# Nanobody variants against PH0883

The target is the iron-sulfur cluster assembly SufBD family protein PH0883 from Pyrococcus horikoshii.

Target sequence: MLLNGEDGSMTIKINHVKEYEALVEIYKKEGLDTSLFGNRIAAIIISGDKIIGLNSVPGVKIRGEEVENGVKADIEIADNVKLPFPIHLCTGYLRSEGYQKVIFNIKIGKNSIVKFTSHCIFPYAKDFSHEALTSIKVGENSWVSYEDEHIHGEGVRMISKTEIELNKNARYTGKFSLTKHRAKELKLEMIANLGERSVLELESKVKAVKDDSVEVREVAYLKGAYSRANLKSTVIAFDEARANVVNEAYGFGDYAKGHVECHEIVKGNADVQTVPLLRVKNDKAELTHEASIGRINEAQLMQLMAKGLTDEEATELIIRGLLGEY

Starting nanobody, numbered sequentially along the chain: EVQLVESGGGLVQPGGSLTLSCAASGFTFSKYTLGWYRQAPGKKRELVAGIVKGGVTLWMDSVEGRFTISRDNAKNSVYLQMNSLRAEDTAVYYCAAKIWFRKNWDYWGQGTLVTVSS

All structures and binding effects described here are computed, not measured.

## CDR2 beside target E298

Trial 1 makes the edit K53H in the binder's CDR2, and predicted affinity falls. The starting lysine only grazes target E298, and the histidine variant has no reliable pose to inspect. Histidine is shorter than lysine and mostly neutral, so it is probably a poorer partner for a carboxylate already at the limit of reach. The starting design remains the baseline.

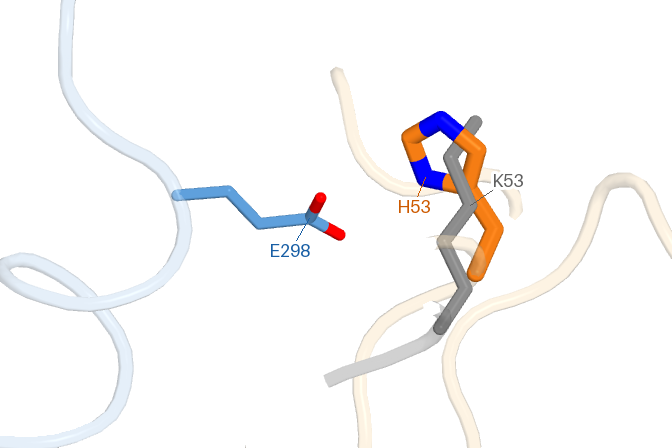
K53H beside target E298, with the old side chain in gray, the new one in orange and the target residue in blue. Each close-up shows one of several predicted models, with close polar atoms joined by dashes; the text goes by what most predictions agree on, which may be fewer bonds.

Trial 2 tries K53R, which is expected to be a stronger binder. Where lysine made a marginal contact, arginine forms a salt bridge with target E298. Both are positively charged, so the gain likely comes from geometry: arginine reaches farther, and its guanidinium group offers several hydrogen-bond donors. K53R joins the baseline.

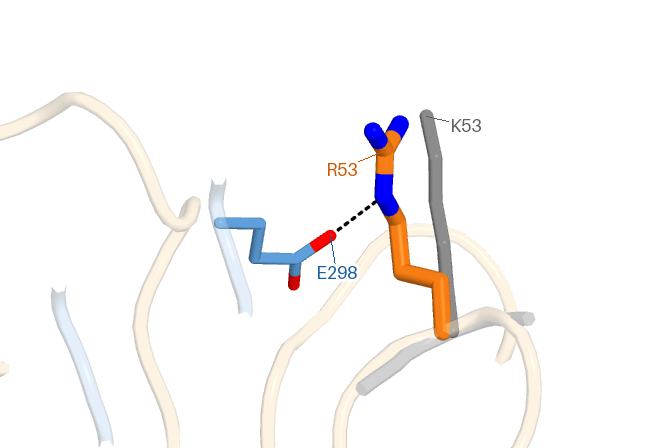
K53R, shown with target E298.

## CDR3 along the target's helical surface

In trial 3, K103N in CDR3 leaves predicted affinity essentially unchanged. The lysine lies against target E312, whereas the asparagine only brushes target K267 and D311. Elsewhere, binder V52 and V56 gain contact with target A299, and binder W59 gains a backbone hydrogen bond to target Q303. These may offset the loss, or the lysine may contribute little to begin with. The baseline keeps K103.

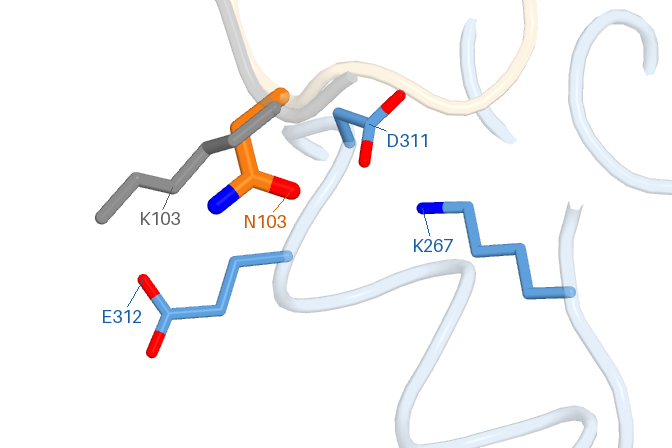
K103N with target K267, D311 and E312.

With W105M, trial 4 comes out far behind in the prediction. The binder's tryptophan rests on M302 and M305, about a turn apart on a target helix, and a broad indole is a natural partner for these flexible, nonpolar side chains. Losing that packing may be the cost, but the variant cannot be placed with confidence, so what the new methionine does is unknown. W105 stays.

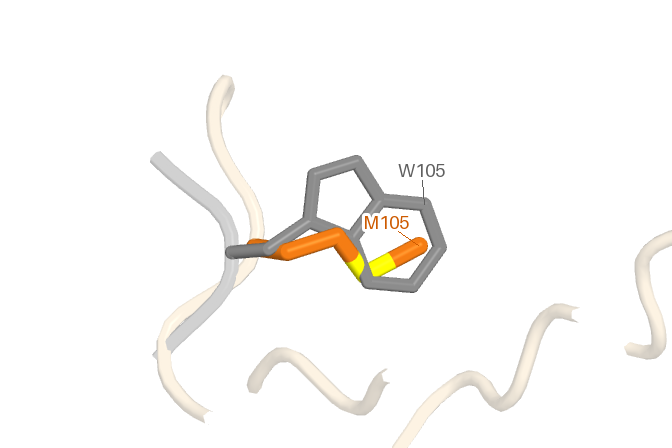
W105M, with the old binder superposed on the new pose.

## The flanks of CDR2

Trial 5 introduces W59M, and the result is expected to be a weaker binder. Binder W59 has only a glancing contact with target A306, and the methionine variant yields no dependable pose. So little contact does not explain the loss, though the ring might help support the binder's own surface. The edit is dropped.

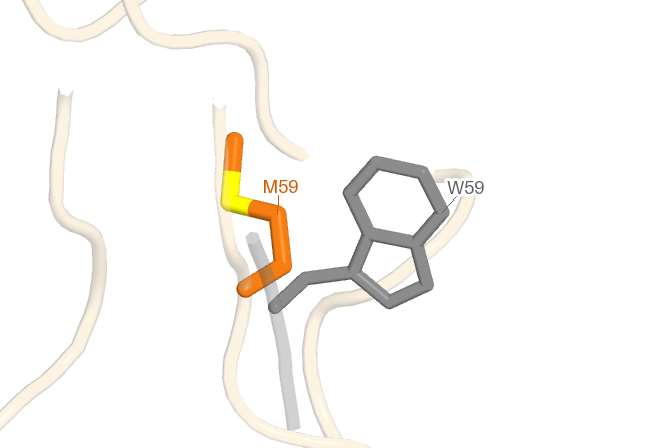
Close-up of the binder edit W59M.

Trial 6 makes G50S at the other end of CDR2, and predicted affinity falls sharply. The glycine sits just within reach of target M302, while the serine variant's placement is uncertain. One reading is that glycine matters for the room it leaves, and that even a small side chain crowds the methionine or neighboring binder residues. The baseline retains G50.

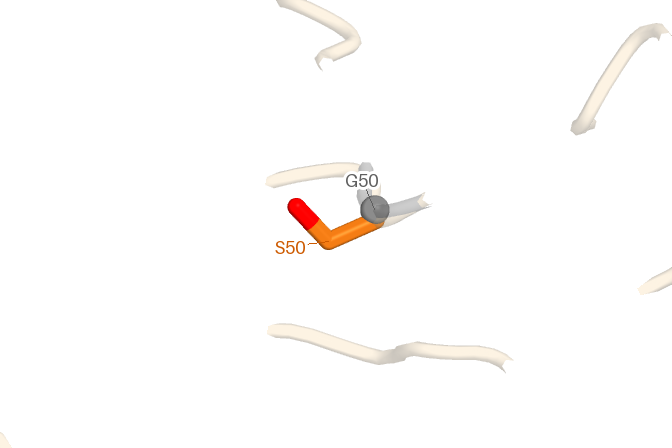
G50S, with the earlier binder overlaid on the new pose.

W59F, in trial 7, comes out ahead in the prediction. In place of tryptophan's faint contact with target A306, F59 makes a backbone hydrogen bond to target Q303, and binder V56 settles against target A299. A phenyl ring cannot supply that bond itself, so the effect is presumably indirect, with a smaller aromatic letting CDR2 sit better along the helix. Similar contacts appeared in trial 3 without a net gain, so they may be only part of the explanation. The baseline is now K53R/W59F.

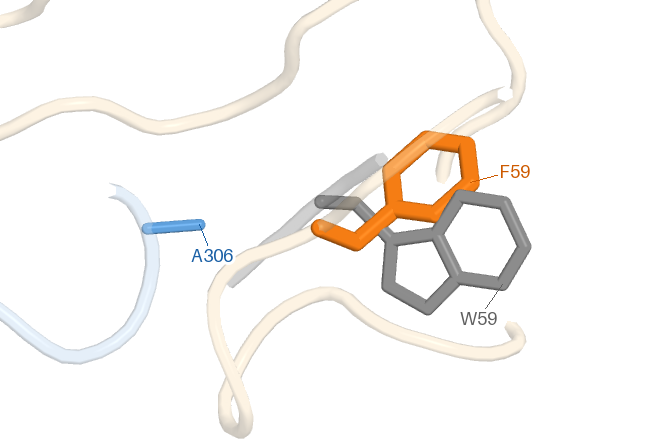
W59F, shown with target A306.

## CDR3 and CDR2 across the target's loops and helices

Trial 8 combines K98Y/F101N in CDR3 and is expected to be a much weaker binder. In the baseline, binder K98 forms a salt bridge with target D311. Binder F101 lies against target loop residues D239, K267 and G268, with a backbone hydrogen bond to K267. The variant has no trustworthy pose. The edits remove both a paired charge and an aromatic packing surface, and either loss could be responsible. Neither edit is kept.

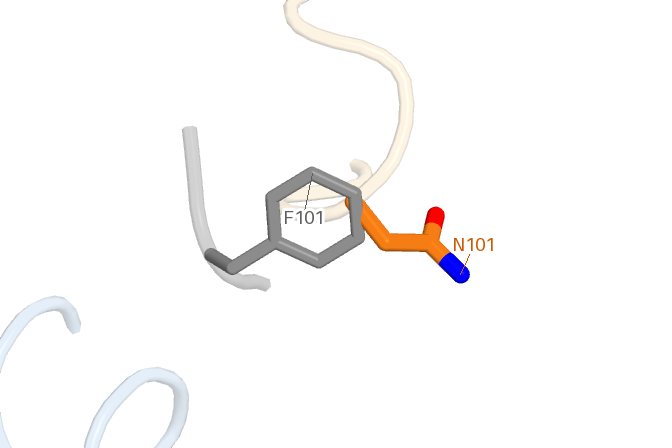
The F101N edit of K98Y/F101N, with the old binder superposed on the new pose.

Predicted affinity falls steeply with F59L in trial 9. Binder F59 had the backbone hydrogen bond to target Q303, and the leucine variant is too uncertainly placed to say whether it survives. Leucine has the same backbone groups, which points to an effect of side-chain shape. Since methionine also fared worse than an aromatic here, the position seems to prefer a flat ring over general hydrophobicity. F59 remains in the baseline.

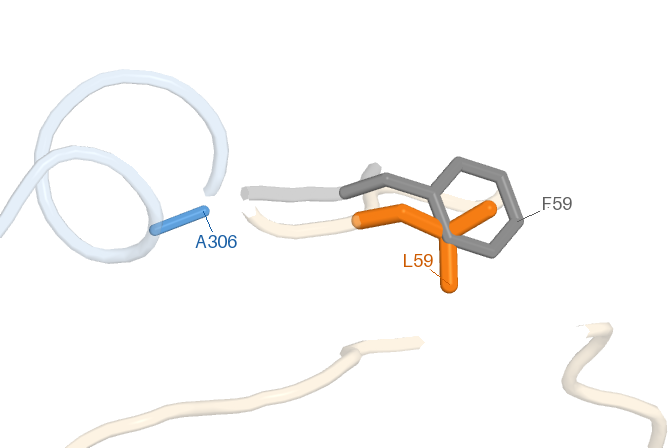
F59L, shown with target A306.

Trial 10, V52H/F101H, lands far behind the baseline in the prediction. Binder V52 in CDR2 had been nestled against target E298, A299 and M302, while F101 covered the target loops at D239, K267 and G268. No convincing pose emerges for the variant. Histidine may be too bulky at 52, or too small and polar to replace the phenyl ring at 101, but the trial cannot separate these possibilities. Both edits are discarded.

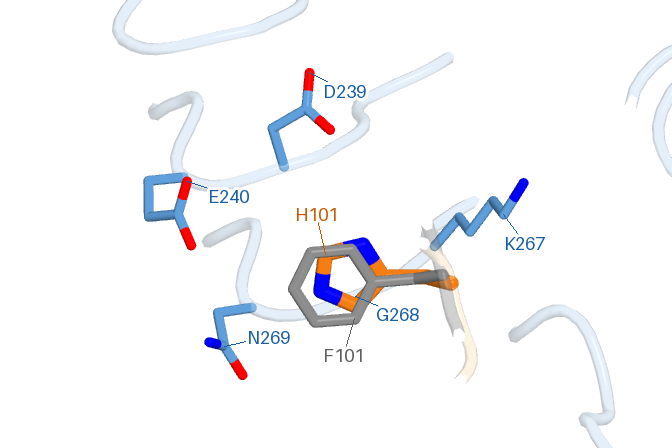
The F101H edit of V52H/F101H, with target D239, E240, K267, G268 and N269.

Trial 11 changes the same positions with V52T/F101Y, and predicted affinity rises. Threonine, close to valine in shape, keeps the contacts with target E298 and A299 but loses the one with M302. Tyrosine preserves phenylalanine's loop packing and the backbone hydrogen bond to target K267. It also lies against target N269 and hydrogen-bonds to both E240 and N269. Elsewhere, binder K98 gains contact with target M305.

The tyrosine hydroxyl is an attractive explanation, since it can engage polar loop residues while the ring stays packed. Neither edit is tested alone, however, so the credit belongs to the pair. Both enter the baseline.

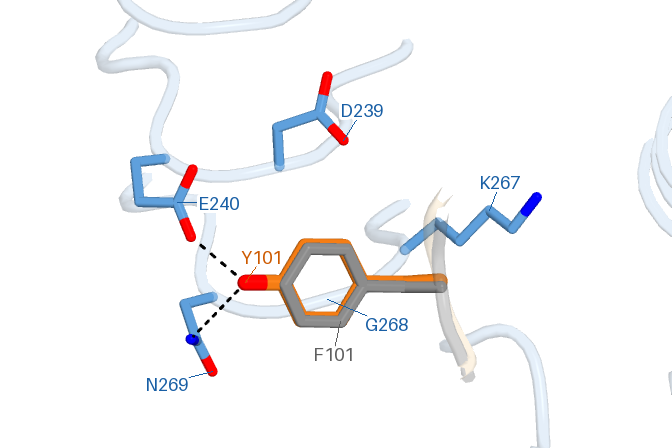
The F101Y edit of V52T/F101Y, with target D239, E240, K267, G268 and N269.

## Around target M302 and M305

Trial 12 tests W105V, which comes out slightly behind in the prediction. Valine makes no consistent target contact where tryptophan covered M302 and M305. Binder K98 also loses its packing against target M305, and binder K103 its packing against target E312, while binder L58 gains contact with target A299. The penalty is surprisingly mild for these losses, but the baseline keeps tryptophan.

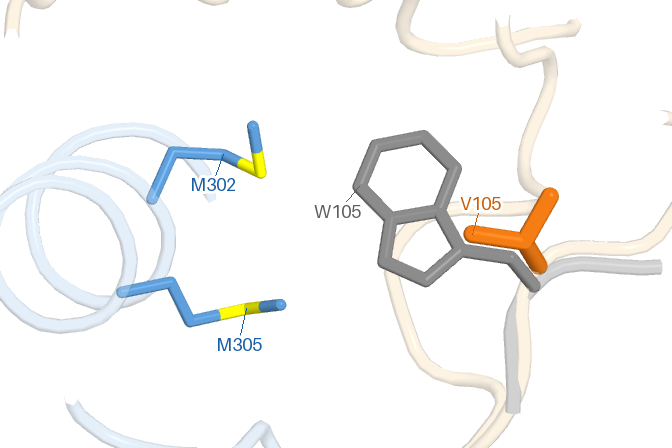
W105V with target M302 and M305.

W105F, in trial 13, is expected to be a weaker binder than the baseline. The smaller ring only skims target M302 and M305. Binder L58 again picks up target A299, but binder K98 loses target M305, and binder Y101 loses its hydrogen bond to target N269. The edit is not carried forward.

Tryptophan leads every replacement tried at 105, plausibly because it covers both methionines well. Yet the penalties do not follow size: valine costs less than phenylalanine, and methionine, on an earlier baseline, costs the most. The contacts do not account for that order.

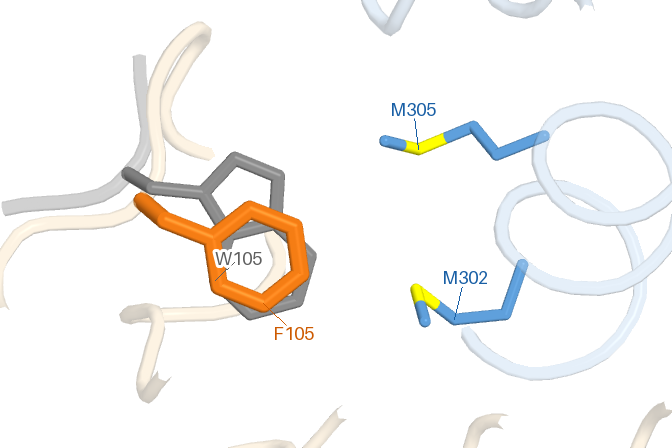
W105F with target M302 and M305.

Trial 14 makes G50S/T52V in CDR2, and predicted affinity falls a long way. In the baseline, binder G50 is at the edge of contact with target M302, and T52 sits against target E298 and A299. The variant's pose is too doubtful to interpret. G50S alone carried a large penalty in trial 6, making it the likelier cause, although a cost from restoring valine cannot be excluded. The baseline stands.

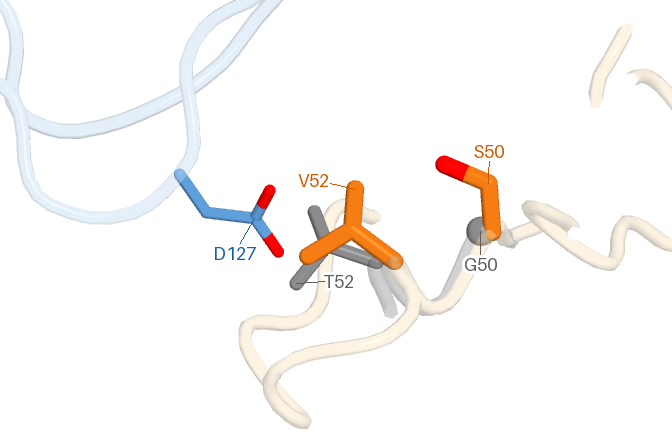
G50S/T52V with target D127, the old binder superposed on the new pose.

## The whole interface

The best design of the series is that of trial 11, carrying V52T/K53R/W59F/F101Y. It comes out far ahead of the start in the prediction, and its interface is modelled with moderate confidence.

Final sequence: EVQLVESGGGLVQPGGSLTLSCAASGFTFSKYTLGWYRQAPGKKRELVAGITRGGVTLFMDSVEGRFTISRDNAKNSVYLQMNSLRAEDTAVYYCAAKIWYRKNWDYWGQGTLVTVSS

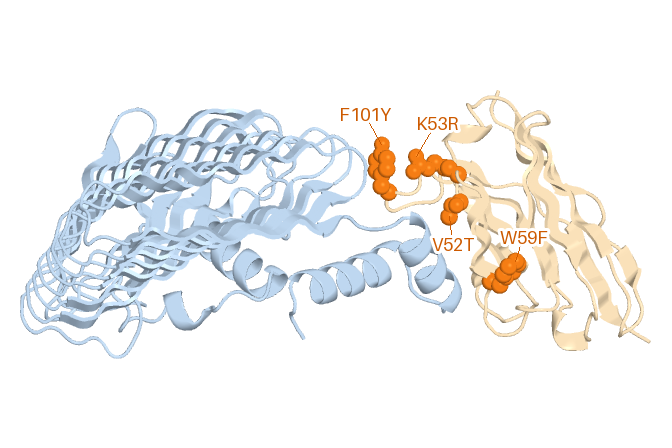
The final complex, with the target in pale blue, the binder in pale orange and the side chains that differ from the start as orange spheres.

The predictions favor a binder that covers the target's nonpolar helical patch and pairs with the charges around it. Binder W105 lies over target M302 and M305, with T33 and L58 also on M302 and framework L47 on M305 and A306. Target E298 is best served by arginine at binder position 53, alongside a hydrogen bond from T33 and a compact residue such as threonine at 52.

At the target loops, the favored design uses aromatics: W100 against target K267 and I296, and Y101, introduced together with T52, bonding to target E240 and N269. Binder K98, R102, K103 and D61 form salt bridges with target D311, E240, E312 and K307, respectively. Of those binder residues, only K103 is edited alone, and it tolerates asparagine.

Positions with little direct contact matter too, as the predictions favor glycine at 50 and an aromatic, preferably phenylalanine, at 59. They argue against serine at 50, histidine at 53, methionine or leucine at 59, the smaller side chains tried at 105, and the pairs K98Y/F101N and V52H/F101H.